Fitting a nanobody to the helices of a histidine kinase

A helical surface that mixes exposed hydrophobic groups, polar amides and very small residues poses an awkward chemical problem: a binder must cover the greasy parts and fit the shallow ones without leaving buried polar groups unpaired. Here that surface belongs to a histidine kinase from the Bacteroidota/Chlorobiota group.

The target sequence, possibly a single domain: MTEFEEFETEDDLHEAVSSVYHDLNNPLSIIAGNAQFLLELSQEKDLDEQFASSAQDIQEASQRMSESLQRLTRLKDHLEDQQ

The starting nanobody: QVQLQESGGGLVAAGGSLRLSCAASGNVLLILQTGWYRQAPGKERELVASILNIGRTDYADSVKGRFTISRDNAKNTVYLAMASLKPEDTAVYYCAAILPGRGVKDLNEEESYQYWGQGTQVTVSS

Here is the predicted structure of the unmutated complex.
């Protein structure tokens, strides 16, 4: 027996990729937008440098996740083009 | 507190173009996401396009390729450029805003938008 045949059709893979994209896109958008807001707020209020540094760390991490999500989007588009 | 004012609606022939504006005033530093919704007579209000404060945009399938959302941060204004307009685009168009720090868990839900403009009518004649 094998556990390696989870995707039996191209349509199953397309649906799985699309589902993961949607599940991640919304929370990532919330993270990215709030990180930018916190960075701007820390600068406007002249907060301790650790606030701006932490906000920037979150912003940079969210950017890396966004780039990964874009690669997932390009895979989804490729699968749609094969129909 | 944020106030939103739409402008740019009107009557246009099918195939034509319009650009809607959503001017924000008040505590505008804090807008996380701006969305354009529309409501045609007898139909539920639907999201047309949105733009996040970091610049990412999303569109309804029905307008993709024809509408473009953009933002001018210096003017605190979000635009919806509408091209290749069809009679089915006829609706009242509303801009709406999500602010950070309000416990919002889903940017795609209409209920997440806390501030709404009064709407501007777009009529596309056939």
């Amino acid at each position: 027996m094998t556990e390696f045949e989870e995707f039996e059709t191209e349509d199953d893979l397309h649906e799985a990729v699309s589902s993961v994209y949607h599940d991640l896109n919304n929370p990532l958008s919330i993270i990215a937008g709030n990180a930018q807001f916190l960075l701007e707020l820390s600068q406007e209020k002249d907060l301790d440098e650790q606030f701006a540094s932490s906000a920037q760390d979150i912003q940079e991490a969210s950017q890396r996740m966004s780039e990964s999500l874009q690669r997932l989007t390009r895979l989804k588009d490729h699968l749609e083009d094969q129909q | 507190q944020v106030q939103l004012q739409e402008s740019g609606g009107g009557l246009v022939a099918a195939g034509g173009s319009l650009r809607l504006s959503c001017a924000a005033s008040g505590n505008v530093l804090l807008i996380l996401q701006t969305g354009w919704y529309r409501q045609a007579p007898g139909k539920e209000r639907e999201l047309v396009a949105s733009i996040l404060n970091i610049g990412r945009t999303d569109y309804a399938d029905s307008v993709k390729g024809r509408f473009t959302i953009s933002r001018d941060n210096a003017k605190n204004t979000v635009y919806l450029a509408m091209a290749s307009l069809k009679p089915e685009d006829t609706a009242v168009y509303y801009c709406a805003a999500i602010l950070p720090g309000r416990g919002v868990k889903d940017l795609n839900e209409e209920e997440s938008y806390q501030y709404w403009g009064q709407g501007t009518q777009v009529t596309v004649s056939s």

Every structure and outcome below is a computed prediction, not a laboratory measurement. Numbering runs sequentially along each chain rather than following an antibody scheme. Substitutions are always in the binder, and each candidate is built on the running best, initially the starting nanobody.

1. Problem: Binder Leu30 rests on target Phe37, Val104 grazes target Ile30, and Asp58 has no steady partner. Binder Leu107 covers target Ser29 and Ile30 while its backbone hydrogen-bonds to Asn26. What does L30R/D58P/V104T/L107V do? Solution: It is predicted to diminish binding sharply, and no reliable pose emerges. Lost hydrophobic surface or proline's backbone constraint could be responsible.

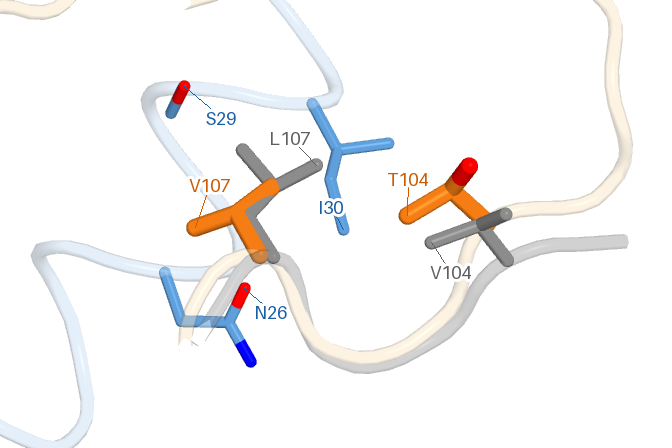
L107V and V104T, with old side chains gray, new ones orange, and target Asn26, Ser29 and Ile30 blue. In every panel, a dashed line is a polar contact in that particular model; the discussion ignores those that don't recur across predictions.

2. Problem: L29D/D58Y/D106V/N108S alters Asp58 and three light contacts: Leu29 with target Glu40 and Glu44, and Asp106 and Asn108 with target Asn26. How does it fare? Solution: The modelled interaction gets much weaker, leaving the placement uncertain. The new Asp29 may repel those glutamates.

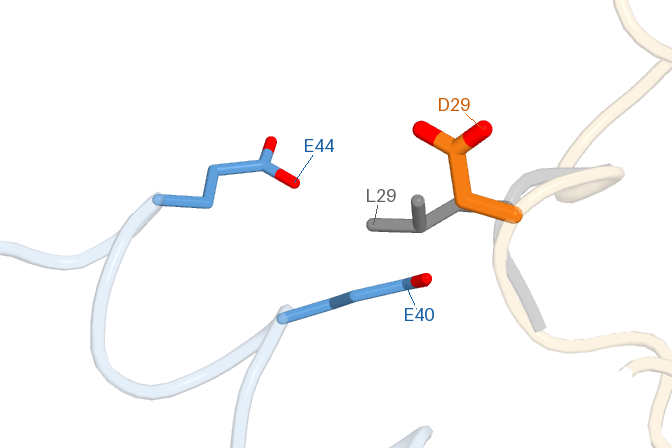
L29D, overlaid on the earlier pose, near target Glu40 and Glu44.

3. Problem: Binder Arg56 hydrogen-bonds to target Asn25 and Ser29, and Pro100 lies against target Phe37. What follows from R56K/D58N/P100F/L107F? Solution: Predicted binding falls steeply, with no dependable structure. Two new rings might crowd CDR3, and lysine may not reproduce arginine's hydrogen bonds.

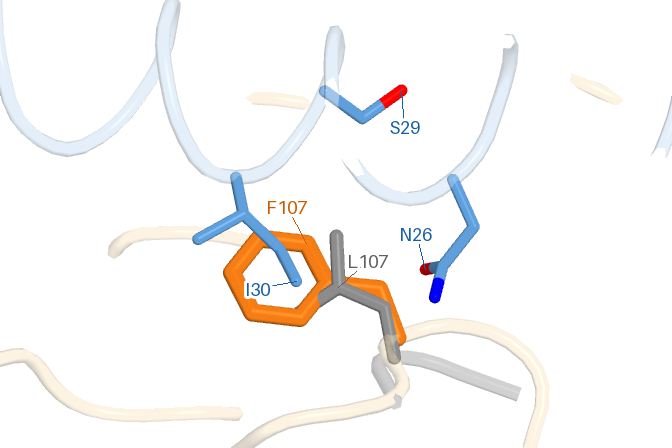
L107F beside target Asn26, Ser29 and Ile30.

4. Problem: Binder Leu32 sits over target Gly33. What if it changes along with Leu30, Arg56 and Val104, in L30I/L32I/R56K/V104P? Solution: The modelled interaction is far weaker and its geometry unresolved. Isoleucine branches nearer the backbone than leucine, so even these similar side chains may fit differently.

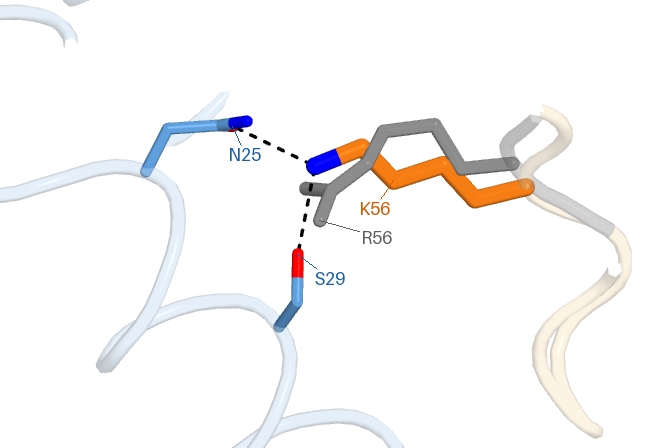
R56K beside target Asn25 and Ser29.

5. Problem: L30N/L32G/D58R/L107Y replaces Asp58 and the leucines facing target Phe37, Gly33 and Ile30. What is the effect? Solution: Binding is predicted to diminish greatly, and the nanobody cannot be placed reliably. Replacing three leucines plausibly disrupts much of the nonpolar fit.

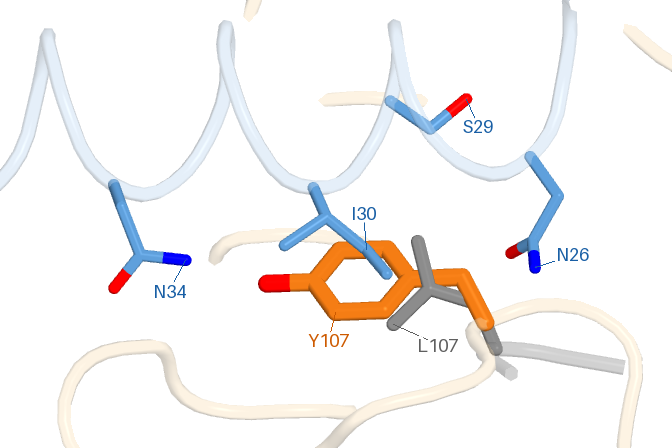
L107Y with target Asn26, Ser29, Ile30 and Asn34.

6. Problem: Binder Leu30 in CDR1 and Pro100 in CDR3 both lean on target Phe37. What does L30S/P100V bring? Solution: It is predicted to boost binding and becomes the running best. Val100 keeps the ring contact, Ser30 only brushes it, and binder Leu29 now meets target Phe37 and Leu41. The loops may settle differently around this hydrophobic patch, though neither substitution can be credited alone.

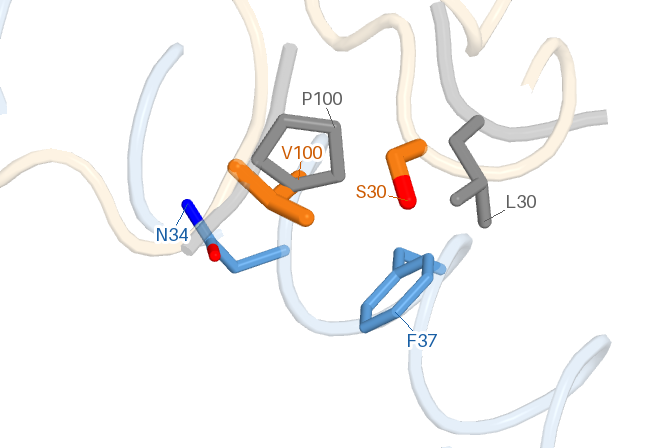
P100V and L30S near target Asn34 and Phe37.

7. Problem: Binder Leu52 contacts target Ser29, while Asn53 hydrogen-bonds to the backbone of target Gly33 and touches Gln36. How does L52M/N53V/L107E/N108E compare? Solution: The modelled interaction weakens drastically, with no settled pose. Valine lacks asparagine's hydrogen-bonding amide, and Glu107 would put charge against target Ile30.

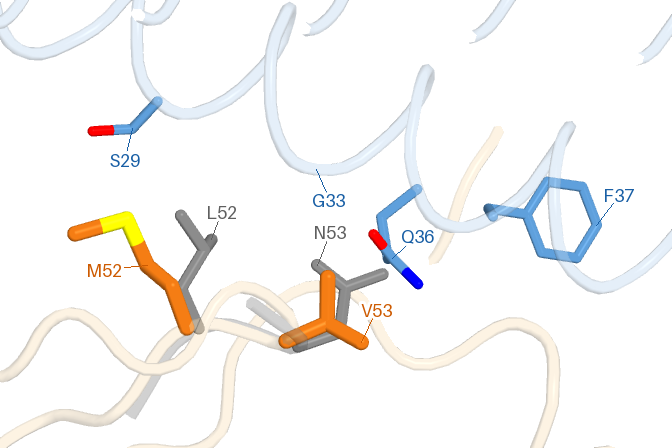
N53V and L52M with target Ser29, Gly33 and Gln36.

8. Problem: L32F/N53M/V104A/L107D changes two residues over target Gly33 and two near target Ile30. What happens? Solution: Expected binding drops heavily, and the arrangement is uncertain. Possible causes include losing the Asn53 amide and exchanging Leu107 for a carboxylate that is costly to bury.

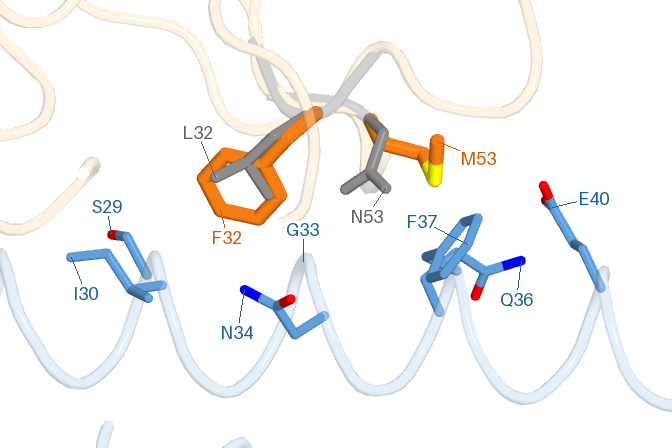
N53M and L32F, overlaid on the earlier pose, around target Gly33, Asn34 and Phe37.

9. Problem: Binder Ser30 skims target Phe37, and Val100 presses against it. Where does S30G/V100P lead? Solution: To a much weaker modelled interaction, without a trustworthy pose. This candidate differs from the starting nanobody only by Gly30, suggesting that glycine loosens CDR1, at least alongside Pro100.

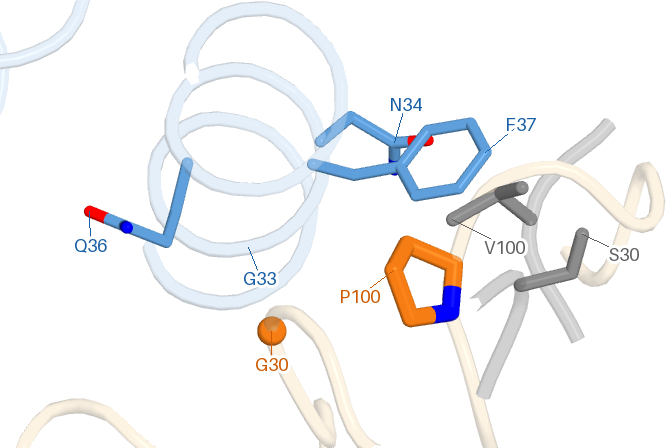
V100P and S30G near target Gly33, Asn34 and Phe37.

10. Problem: The backbone of binder Lys105 hydrogen-bonds to target Asn26. What comes of L52N/V100Q/V104F/K105L, which also changes partners of target Ser29, Phe37 and Ile30? Solution: It is predicted to diminish binding severely. No clear complex forms, perhaps because amides replace the nonpolar contacts of Leu52 and Val100.

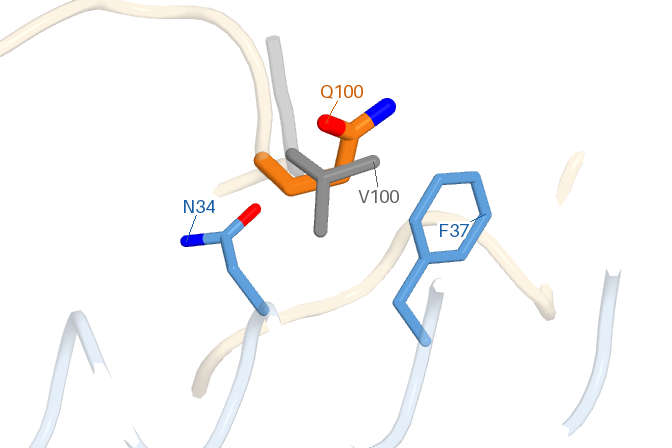
V100Q beside target Asn34 and Phe37.

11. Problem: Binder Leu32 and Leu52 cover target Gly33 and Ser29. How does S30R/L32A/L52A/K105R perform? Solution: The modelled interaction gets far weaker, with its orientation in doubt. Alanines may be too short to reach such small target residues.

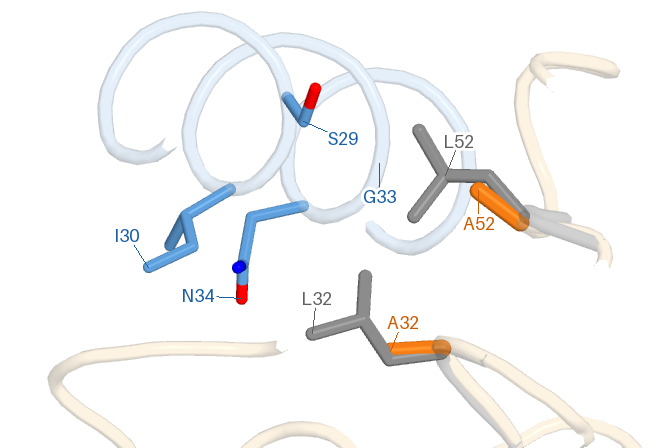
L32A and L52A, overlaid on the earlier pose, near target Ser29 and Gly33.

12. Problem: Binder Ile54 touches target Ala32 and Gln36, Arg56 hydrogen-bonds to target Ser29, Lys105 bonds to target Asn26, and Val28 has no stable contact. What does V28T/I54N/R56W/K105V do? Solution: The modelled interaction gets stronger, making this the running best. Trp56 spreads across target Leu28, Ser29, Ala32, Ser62 and Ser66 and hydrogen-bonds to Gln63. Binder Asn54 retains target Gln36, Val105 keeps the backbone bond, Leu52 gains target Gly33, and Thr28 stays unengaged. A broad indole with a hydrogen-bond donor seems well suited to this patch, although its contribution is not isolated.

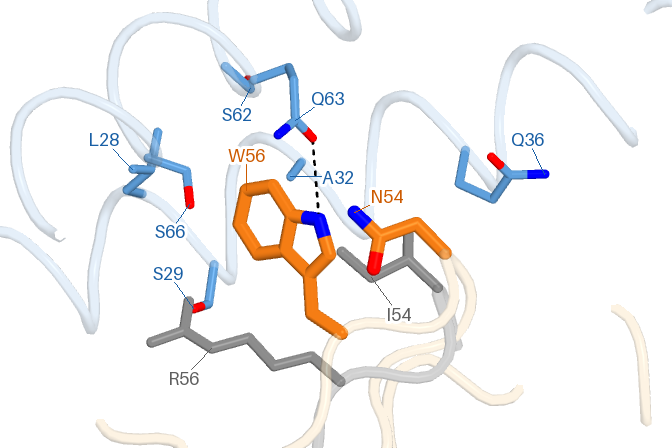
R56W and I54N among target Leu28, Ser29, Ala32, Gln36, Ser62, Gln63 and Ser66.

13. Problem: Binder Leu52 and Asn53 share target Gly33, while Ser30 and Asp106 make only glancing contacts. What about S30R/L52F/N53Q/D106N? Solution: Predicted binding declines sharply, and no convincing pose remains. Glutamine's extra methylene may misplace the amide, and phenylalanine may fit poorly beside it.

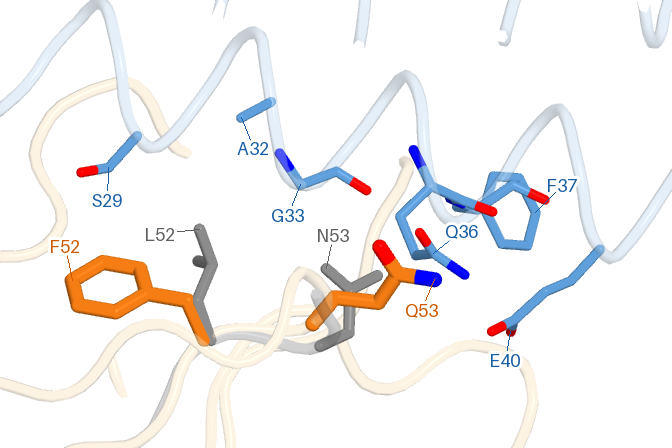
L52F and N53Q, overlaid on the earlier pose, near target Ser29, Gly33 and Gln36.

14. Problem: Binder Leu29 spans target Phe37 and Leu41, and Asn53 bonds to target Gly33. What results from L29A/N53T? Solution: A large predicted loss of binding. Ala29 hardly reaches the ring, Thr53 stays in contact without the hydrogen bond, and Trp56 loses its bond to target Gln63. These losses apparently outweigh a new contact between Leu32 and target Asn34.

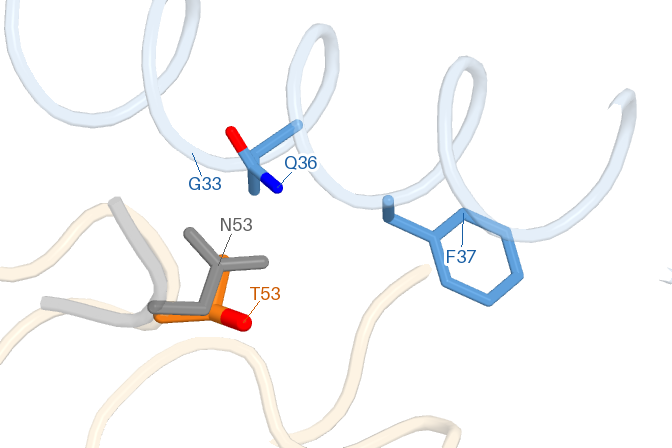
N53T with target Gly33, Gln36 and Phe37.

15. Problem: Binder Leu52 and Leu107 both touch target Ser29. How do the aromatics of L52W/L107F fare? Solution: The modelled interaction becomes much weaker. Trp52 trades target Gly33 for Ile30, Phe107 keeps its backbone bond but leaves target Ile30 for Asn26, and Leu32 gains target Asn34. The rings seem to rearrange contacts that the leucines fit better.

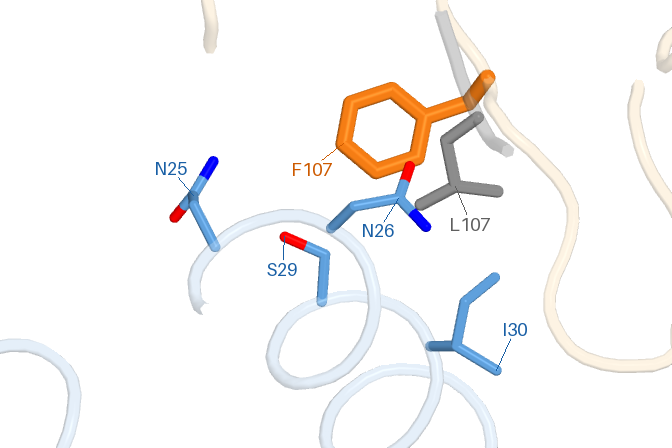
L107F near target Asn25, Asn26, Ser29 and Ile30.

16. Problem: L52F/N53T changes only the neighbors covering target Ser29, Gly33 and Gln36. What is the outcome? Solution: It is predicted to diminish binding greatly, leaving no reliable placement. Thr53 still allows a pose in candidate 14, so Phe52 probably adds to the disruption.

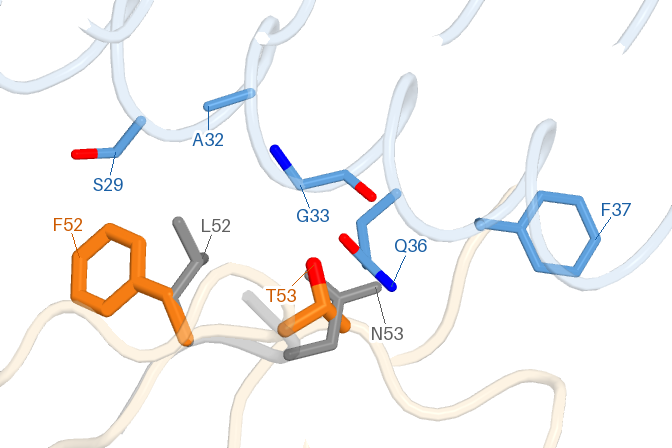
N53T and L52F, overlaid on the earlier pose, near target Ser29, Gly33 and Gln36.

17. Problem: Binder Leu52, Asn54, Val105 and Leu107 line the target helix from Asn26 to Gln36. What does L52I/N54S/V105F/L107Y do? Solution: The modelled interaction weakens greatly. Ser54 and Phe105 preserve their predecessors' contacts and Leu32 gains target Asn34, but Ile52 loses target Gly33, and Tyr107 loses target Ser29 and the Asn26 bond. That points to positions 52 and 107 as likely causes.

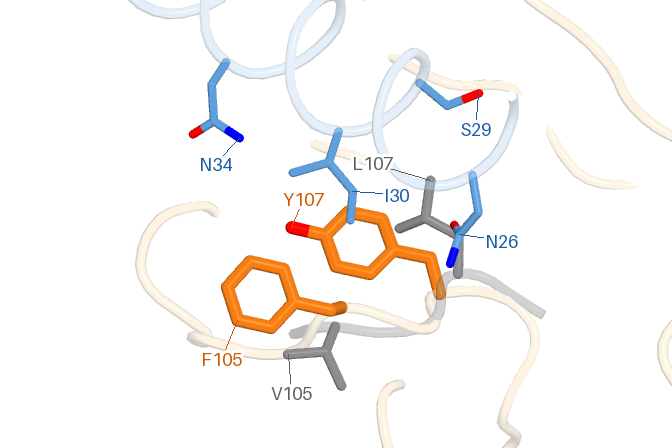
L107Y and V105F with target Asn26, Ser29, Ile30 and Asn34.

The overall best is candidate 12, which carries L30S/P100V together with V28T/I54N/R56W/K105V. It is predicted to bind far better than the starting nanobody, with moderate confidence in its interface.

Its sequence: QVQLQESGGGLVAAGGSLRLSCAASGNTLSILQTGWYRQAPGKERELVASILNNGWTDYADSVKGRFTISRDNAKNTVYLAMASLKPEDTAVYYCAAILVGRGVVDLNEEESYQYWGQGTQVTVSS

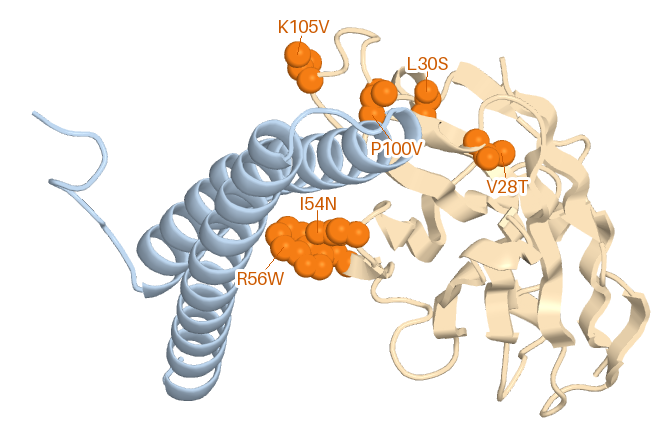
The final complex, with the target pale blue, the binder pale orange and side chains that differ from the start as orange spheres.

What does this target want? The predictions favor aliphatic side chains on its hydrophobic spots: binder Leu29 and Val100 at target Phe37, and binder Leu107 at target Ile30. They favor leucines at binder positions 32 and 52 over target Gly33, with binder Asn53 bonding to that glycine's backbone and Asn54 beside target Gln36. Binder Trp56 supplies the broadest contact, reaching from target Leu28 across to Gln63 and Ser66. Target Asn26 is held by the binder backbone at positions 105 and 107, and the bond from 105 survives with lysine, valine or phenylalanine.

The predictions disfavor candidates that replace binder Leu32, Leu52 or Asn53, shorten Leu29, put glycine at 30, or bring an acid or aromatic ring to 107. Because the substitutions come in groups, most of these preferences remain inferences about individual positions.